An acidic helix lying beside a basic strand sets a binder an awkward chemical problem: it must suit both kinds of charge while covering the nonpolar side chains among them. Such is the site here, on the transcriptional antiterminator Rof from Gammaproteobacteria, and the binder is a nanobody. Every complex described is a computed model, and every outcome is a prediction rather than a measurement.

The target sequence is: MSSNDYQPISCDLHSEYELLAMHRKPVTVQYLDDQGAEQHFQGIIKDLVTRDGAEYMQLEGEDGTLEVRLDRIERVRKH

The starting nanobody is: QVQLQESGGGLVQAGGSLRLSCAASGHTDIIAIVGWFRQAPGKEREFVGAILWDTGGTSYADSVKDRFTISRDNAKNTVYLEMNNLKPEDTAVYYCAAVDFLIWNWGDIGGYAYWGQGTQVTVSS

Predicted structure:
């Protein structure tokens, strides 16, 4: 599924996310869901993937998994 | 849980150089971004530039781009602001500040939770 409205994040921010994933740093991600509502997920970044012109963060936590488009992420707090 | 202290301010002639330091202490492992802000008399505090704590990426306000450089000393938990070719309009109190999460807009003052007390920089003509 293509996302024509995706706005790429900066390379610097992407590199920060890559470092967090590589070191398995626990994070809390604050993001907007498909309805525009603020959501939080606590877990570990497992991968950053590109699909149909958009970039996604894949996370794994105690209560399940999350995939979120990078431009929907508002804050990432490391723990 | 994070304390910041600026140093290195002073009086300098126009065209001169000055290096400010921002020493971080406490729970420095939670720092994600360190920013520099400045406030001239009667004006609002404005963004100067910032550095990512872990990777060293930098961003600068247009007014100081190519004249100011931000760097970090990994061994000392210290961030520097190197100011070159100073102008009278650079006269201000300079503050360092820190954010404990990664955000899109590094210049968003509302994201900065930890602040130093400021150091005065005065550029004479």
């Amino acid at each position: 599924m293509s996302s024509n409205d995706y706005q790429p994040i900066s390379c610097d921010l992407h590199s920060e996310y890559e470092l967090l994933a590589m070191h398995r740093k626990p994070v809390t991600v604050q993001y907007l869901d498909d309805q525009g509502a603020e959501q939080h997920f606590q877990g570990i970044i497992k991968d950053l993937v590109t699909r149909d012109g958009a970039e996604y963060m894949q996370l794994e936590g105690e209560d399940g998994t999350l995939e979120v488009r990078l431009d929907r992420i508002e804050r990432v707090r490391k723990h | 849980q994070v304390q910041l202290q600026e140093s290195g301010g002073g009086l300098v002639q126009a065209g001169g150089s000055l290096r400010l330091s921002c020493a971080a202490s406490g729970h420095t492992d939670i720092i994600a971004i360190v920013g520099w802000f400045r406030q001239a008399p009667g004006k609002e505090r404005e963004f100067v530039g910032a550095i990512l704590w872990d990777t060293g990426g930098t961003s600068y306000a247009d007014s100081v781009k190519d004249r100011f450089t931000i760097s970090r000393d990994n061994a000392k938990n210290t961030v520097y602001l190197e100011m070159n070719n100073l102008k009278p309009e650079d006269t201000a109190v300079y503050y360092c500040a820190a954010v404990d999460f990664l955000i899109w807009n590094w210049g968003d003052i509302g994201g900065y939770a930890y602040w130093g007390q400021g150091t005065q920089v005065t550029v004479s003509s």

Numbering runs sequentially along each chain, with no antibody scheme. The target's helix carries Asp12, Leu13, Glu16 and Tyr17, and its strand carries Arg75, Val76, Arg77 and Lys78. Among the nanobody's binding loops, CDR1 meets the end of that strand, CDR2 faces the helix, and CDR3 spans both. Each round starts from the baseline, meaning the best design so far.

Round 1 tries F101Y in CDR3, where the binder's Phe101 rests against the target's Arg75 and Arg77. The edited binder is predicted to bind about as avidly as the baseline. Tyr101 keeps both contacts and adds a hydrogen bond to Arg75, which may only repay the cost of taking the hydroxyl out of water. The edit is not kept.

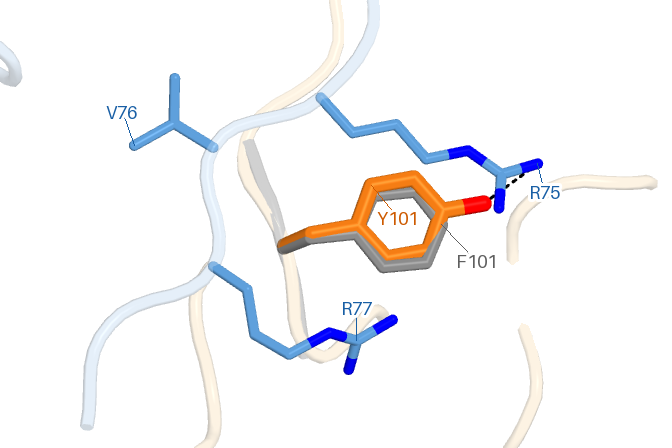
F101Y is shown with the old side chain gray, the new one orange, and the target's Arg75, Val76 and Arg77 blue. Dashes in these pictures mark polar contacts in a single prediction; the description keeps to bonds found in a majority of the models.

Round 2 makes A32G in CDR1, at an alanine with no stable contact to the target. Relative to the baseline, predicted binding deteriorates. The model gives no reliable placement for this variant, so contacts cannot explain the loss, although glycine may loosen the loop. Alanine stays.

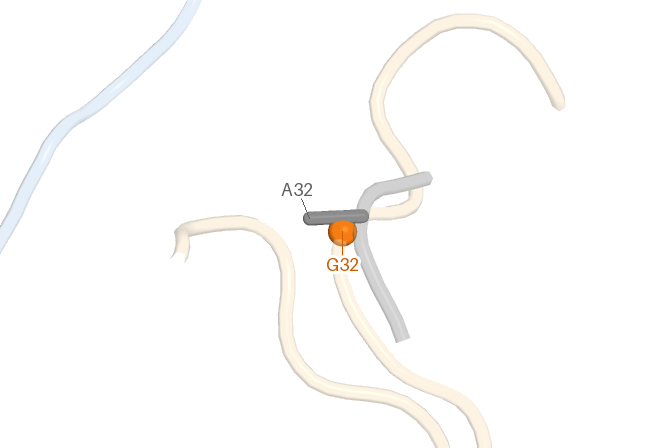
A32G is shown with no target residue near enough to draw.

Round 3 brings L52G to CDR2, where the binder's Leu52 lies against the target's Asp12 and Glu16. With this edit, recognition of the target is expected to improve greatly. Gly52 only grazes Glu16, but the binder's Trp106, already touching Asp12, now reaches Glu16 too. Leucine probably crowds these acidic residues, and removing it seems to let the tryptophan settle against the helix. L52G enters the baseline.

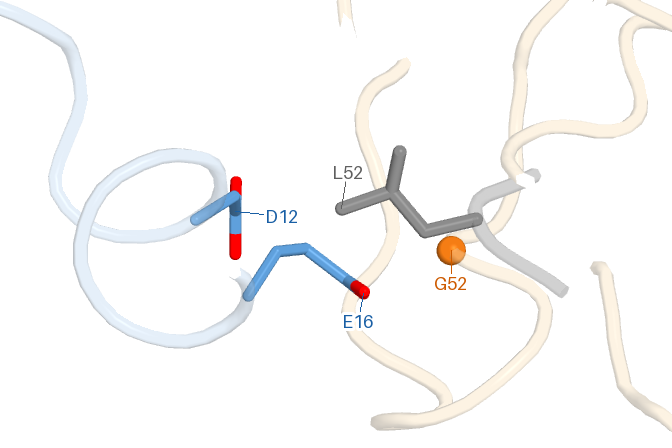
L52G appears beside the target's Asp12 and Glu16.

Round 4 tests D54L in CDR2. The binder's Asp54 forms a salt bridge with the target's Lys78 but also sits near the negative charge of its Glu16. The edit seems to diminish predicted affinity and is dropped. Leu54 touches the target's Leu19 and Leu20 instead, which suggests that the bridge is worth more than the nonpolar contact and the relief from repulsion together.

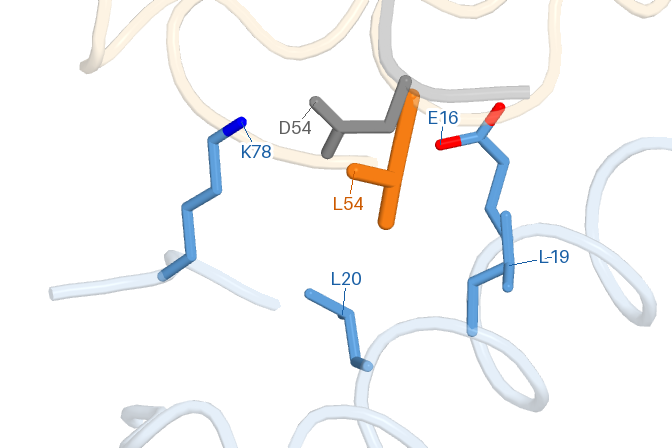
D54L is drawn with the target's Glu16, Leu19, Leu20 and Lys78.

In round 5, F101M exchanges the ring lying on the target's Arg75 and Arg77 for a flexible chain. Computed binding is lower, so phenylalanine remains. Met101 touches both arginines and also the target's Val76, but it lacks the flat aromatic face that generally pairs well with arginine's charged group, a likely reason for the loss.

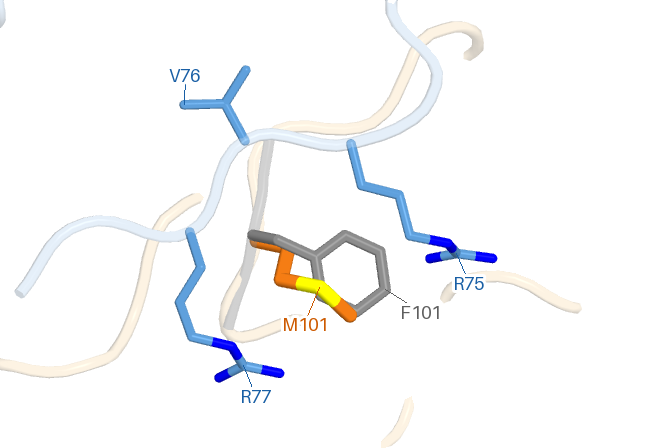
F101M is shown beside the target's Arg75, Val76 and Arg77.

Round 6 tries F101L, putting a branched side chain where the ring meets those same arginines. With it in place, the modelled binder engages the target far worse than the baseline does, and the edit is discarded. Leu101 still touches Arg75 and Arg77. Since tyrosine is tolerated while methionine and leucine are not, aromatic character appears to matter beyond simple greasiness.

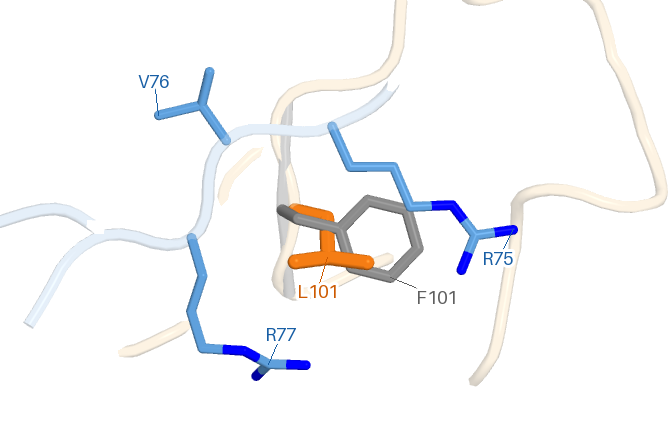
F101L appears with the target's Arg75, Val76 and Arg77.

Round 7 makes L102V in CDR3. The binder's Leu102 nestles among the target's Leu13, Glu16 and Tyr17, while its backbone hydrogen-bonds to the backbone of Val76 on the strand. By prediction, this binder should bind far less avidly than the baseline. No trustworthy arrangement of the complex emerges, so one can only suppose that valine, shorter and branched close to the backbone, fits poorly. Leucine is retained.

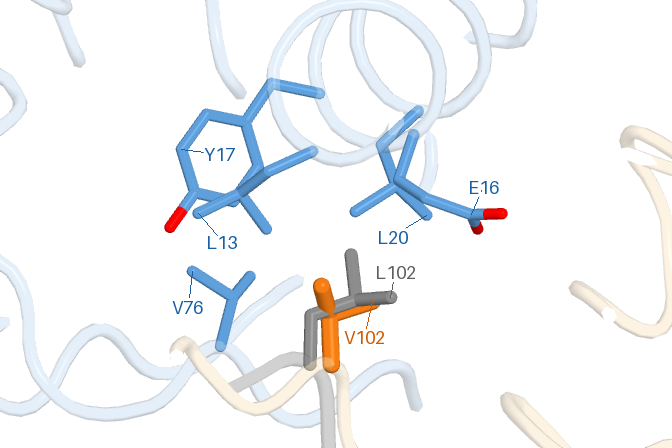
L102V is drawn with the target's Leu13, Glu16, Tyr17, Leu20 and Val76.

Round 8 uses D100E to lengthen the CDR3 aspartate that forms a salt bridge with the target's Arg77. Predicted binding persists essentially unchanged. Glu100 keeps the bridge and also leans on the arginine, so charge seems to count for more than reach. The baseline keeps aspartate.

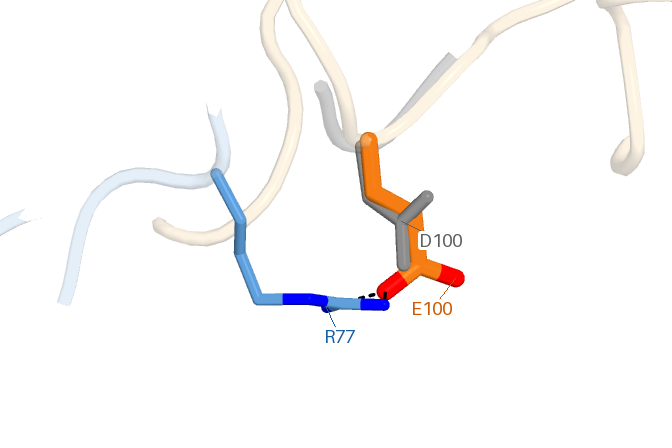
D100E is shown next to the target's Arg77.

Round 9 introduces G111E farther along CDR3, at a glycine with no consistent target contact. Once the edit is made, recognition is predicted to improve. Glu111 forms a salt bridge with the target's Arg75, and the gain probably comes from giving that arginine an acidic partner without sacrificing an existing contact. G111E joins L52G in the baseline.

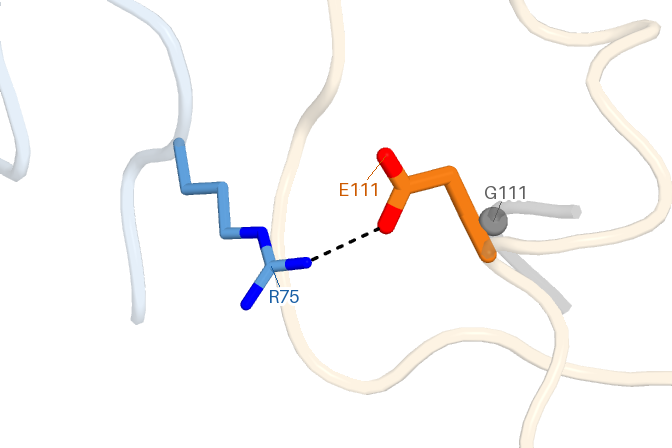
G111E appears with the target's Arg75.

Round 10 tests D29H in CDR1, where the binder's Asp29 has a backbone hydrogen bond to the target's Lys78 in the current baseline. The edit seems to leave computed affinity intact. His29 merely brushes the lysine, which suggests that this bond contributes little. The edit is not adopted.

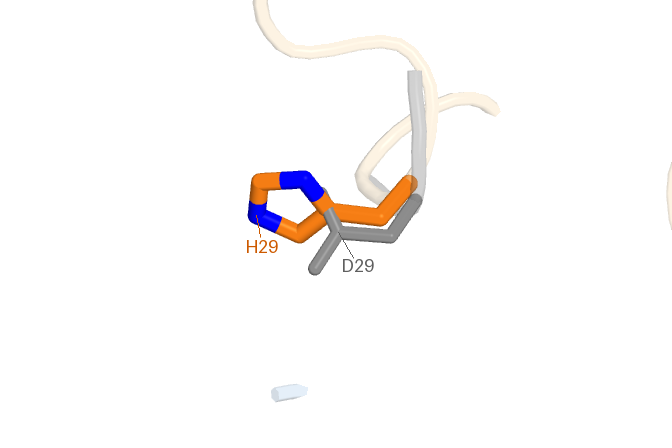
D29H is shown with no target residue close enough to include.

In round 11, D100R reverses the charge of the binder residue paired with the target's Arg77. Predicted binding is lower, and the edit is rejected. Arg100 puts positive charge beside positive charge, and the binder's Leu102 also loses contact with the target's Leu13. Together with the tolerated glutamate, this points to a preference for an acid at position 100.

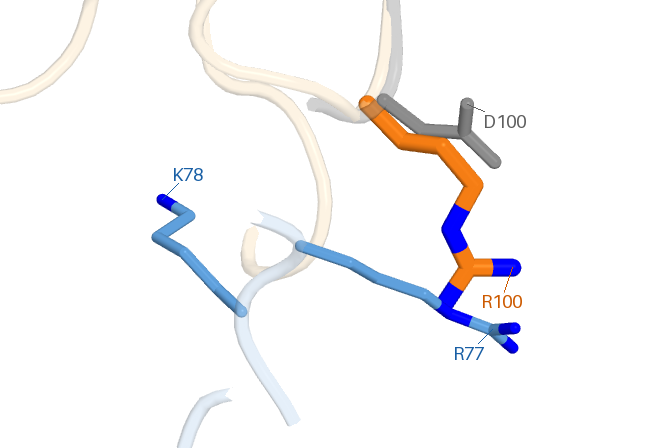
D100R is drawn beside the target's Arg77 and Lys78.

Round 12 tries L102N, offering a polar side chain of similar size where leucine meets the target's Leu13, Glu16 and Tyr17. With asparagine there, the target is expected to be engaged far worse than by the baseline. Asn102 keeps the backbone bond to Val76 but no longer touches Tyr17, and the binder's Thr55 loses its backbone hydrogen bond to Glu16. An amide probably suits this partly nonpolar surface badly, and leucine stays.

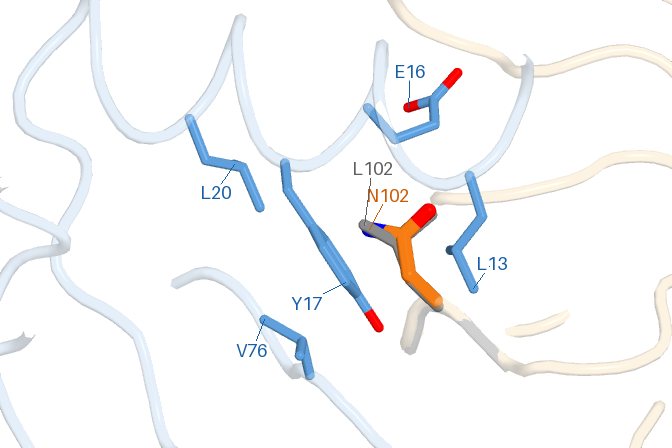
L102N appears among the target's Leu13, Glu16, Tyr17, Leu20 and Val76.

Round 13 makes I30P in CDR1, at an isoleucine that only skims the target's Lys78. This binder is predicted to bind about as avidly as the baseline. Pro30 makes the same faint contact, so the position seems peripheral and able to accept a stiffer backbone. The baseline is unchanged.

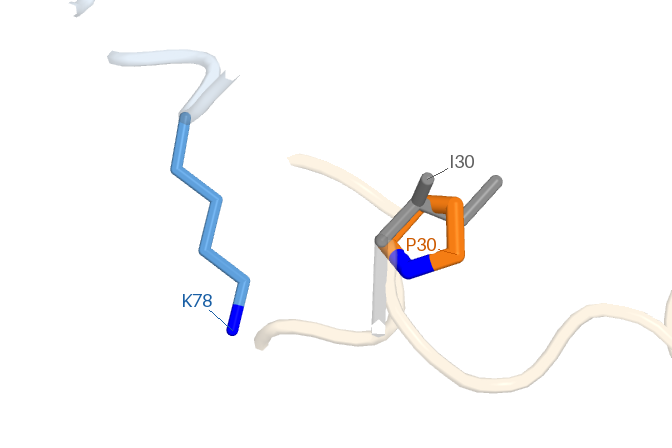
I30P is shown near the target's Lys78.

Round 14 tests L102K, placing a positive charge where leucine touches the target's Leu13, Tyr17 and acidic Glu16. Relative to the baseline, modelled binding deteriorates sharply, and the edit is dropped. Lys102 forms a salt bridge with Glu16, keeps the backbone bond and touches the target's Tyr17, Leu20 and Val76, but it leaves Leu13 and approaches the positive Lys78. The binder's Thr55 also loses its backbone bond to Glu16, and its Trp104 parts from the target's Gln7. The new bridge apparently cannot pay for the repulsion and disturbed fit.

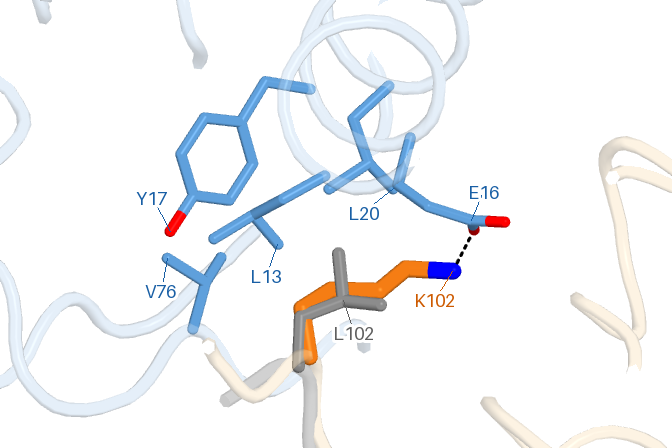
L102K is drawn with the target's Leu13, Glu16, Tyr17, Leu20 and Val76.

Round 15 tries L102R at the same leucine, again facing the target's Leu13, Glu16 and Tyr17. Should this edit be made, recognition is predicted to deteriorate severely. Arg102 keeps those contacts and the backbone bond, reaches the target's Leu20 and bridges to Glu16, yet it too nears Lys78. The binder's Ile31 loses its backbone bond to that lysine, and its Thr55 leaves the target's Ser15, although its Asp54 escapes the charge of Glu16. A long, charged side chain seems ill suited here, whatever it touches. Leucine remains.

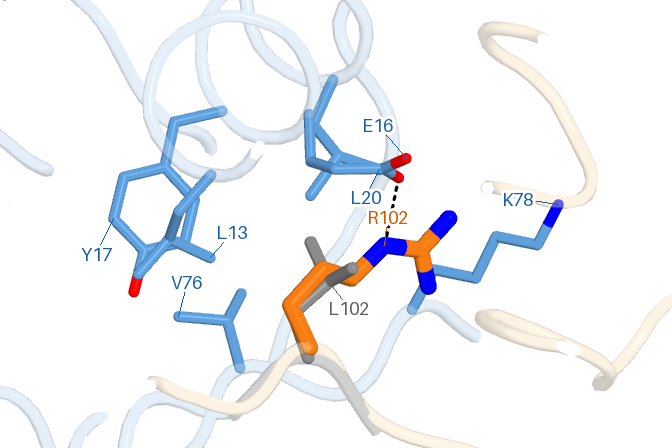
L102R appears with the target's Leu13, Glu16, Tyr17, Leu20, Val76 and Lys78.

In round 16, I103W enlarges a CDR3 residue in glancing contact with the target's Leu13, Glu74 and Arg75. The edit appears to leave predicted affinity intact and is not kept. Trp103 touches the same residues just as lightly, while the binder's Leu102 loses the target's Leu13, and the binder's Trp104 loses the target's Gln7 and Ile9. Those losses may be minor or offset; the contacts do not say which.

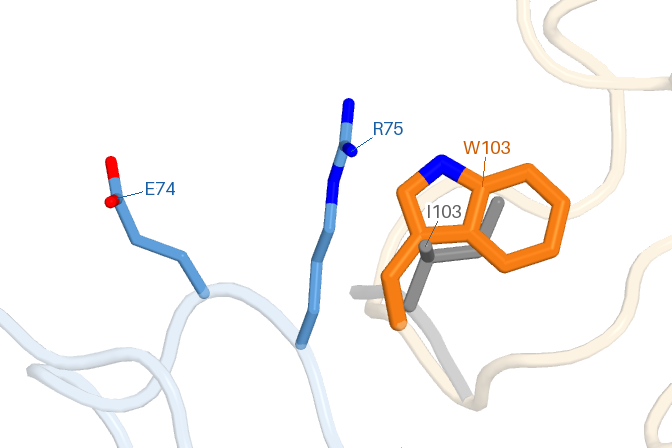
I103W is shown beside the target's Glu74 and Arg75.

Round 17 pairs A32S in CDR1 with V99T in CDR3, at positions that have no lasting contact with the target. For this pair, computed binding is about steady. Ser32 just reaches the target's Lys78 and Thr99 still has no stable partner there, so the new hydroxyls seem to have little to do at the interface. Neither edit is carried forward.

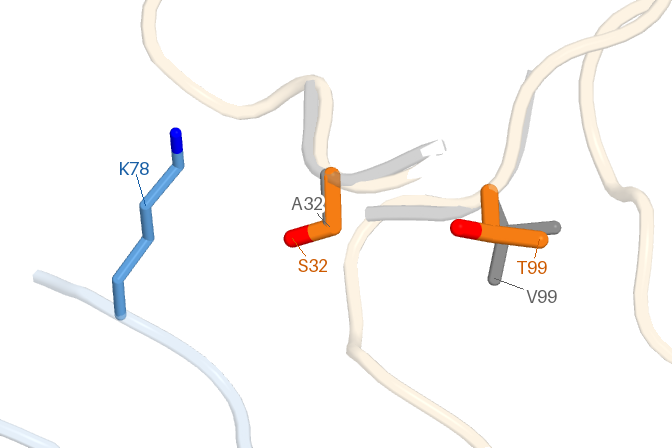
A32S and V99T are drawn with the target's Lys78.

Round 18 combines F101Y and W104R in CDR3. The binder's Phe101 lies on the target's Arg75 and Arg77, and Trp104 rests on the target's Gln7, Ile9 and Asp71. With both edits in place, the target is predicted to be engaged better than by the baseline, and both are kept. Tyr101 adds its hydrogen bond to Arg75, while Arg104 touches only Asp71, whose charge may suit it although no salt bridge appears. F101Y alone changes little in the starting design, but neither edit is tested singly on this baseline, so the credit belongs to the pair.

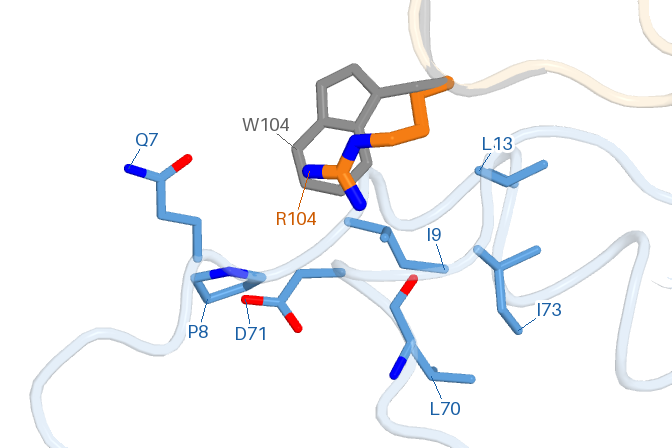
W104R is shown with target residues including Gln7, Ile9, Asp71 and Ile73.

Round 19 makes W106M at the CDR3 tryptophan covering the target's Asp12 and Glu16. The edited binder is expected to bind less avidly than the baseline. Met106 finds no stable contact, the binder's Thr55 loses its backbone bond to Glu16, and its Leu102 slips off the target's Leu13. The broad ring probably steadies its neighbours as well as covering the helix. Tryptophan stays.

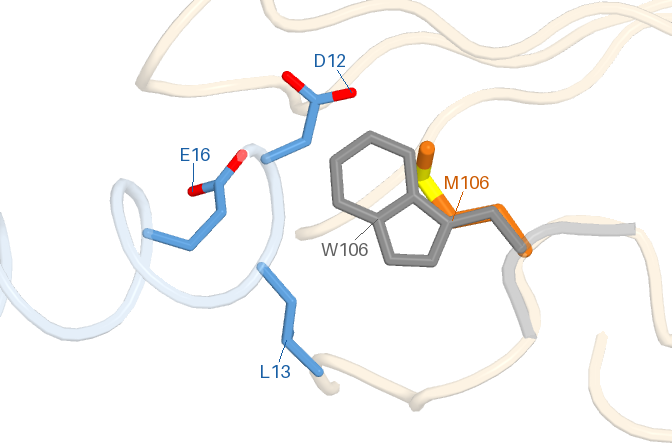
W106M appears beside the target's Asp12, Leu13 and Glu16.

The best design overall comes from round 18 and carries L52G, F101Y, W104R and G111E. It is predicted to bind far better than the starting nanobody, and its interface is modelled with confidence.

Its sequence is: QVQLQESGGGLVQAGGSLRLSCAASGHTDIIAIVGWFRQAPGKEREFVGAIGWDTGGTSYADSVKDRFTISRDNAKNTVYLEMNNLKPEDTAVYYCAAVDYLIRNWGDIGEYAYWGQGTQVTVSS

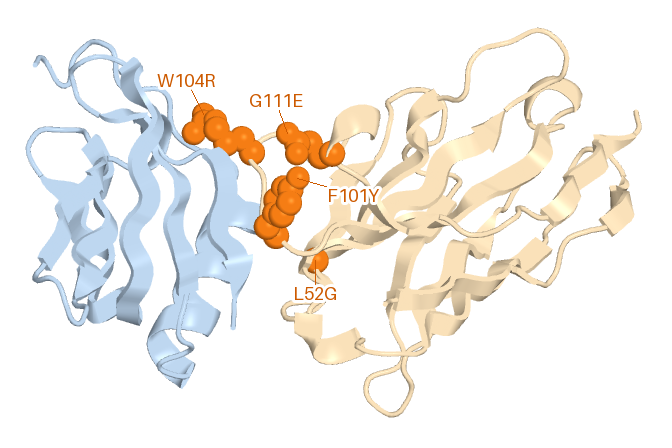
The whole final complex shows the target in pale blue, the binder in pale orange, and the side chains that differ from the start as orange spheres.

Against this target, the predictions favor an interface carried mainly by CDR3, with the binder's Leu102 joining helix to strand through its side chain and backbone. Along the basic strand, they favor an aromatic ring at binder position 101 and acids at 100, 111 and 54, paired respectively with the target's Arg77, Arg75 and Lys78. Along the helix, they favor tryptophan at 106 with glycine at 52, apparently to leave room, while the binder's Thr55, never itself edited, hydrogen-bonds to the target's Glu16. Arginine at 104 is favored in company with tyrosine at 101.

The edits tried at binder positions 29, 30, 99 and 103 make little predicted difference. The models argue against a shorter, polar or positive residue at 102, a nonaromatic one at 101 or 106, positive charge at 100, leucine at 52 or 54, and glycine at 32. Above all, they discourage trading a well-fitted side chain for one that merely touches more of the target.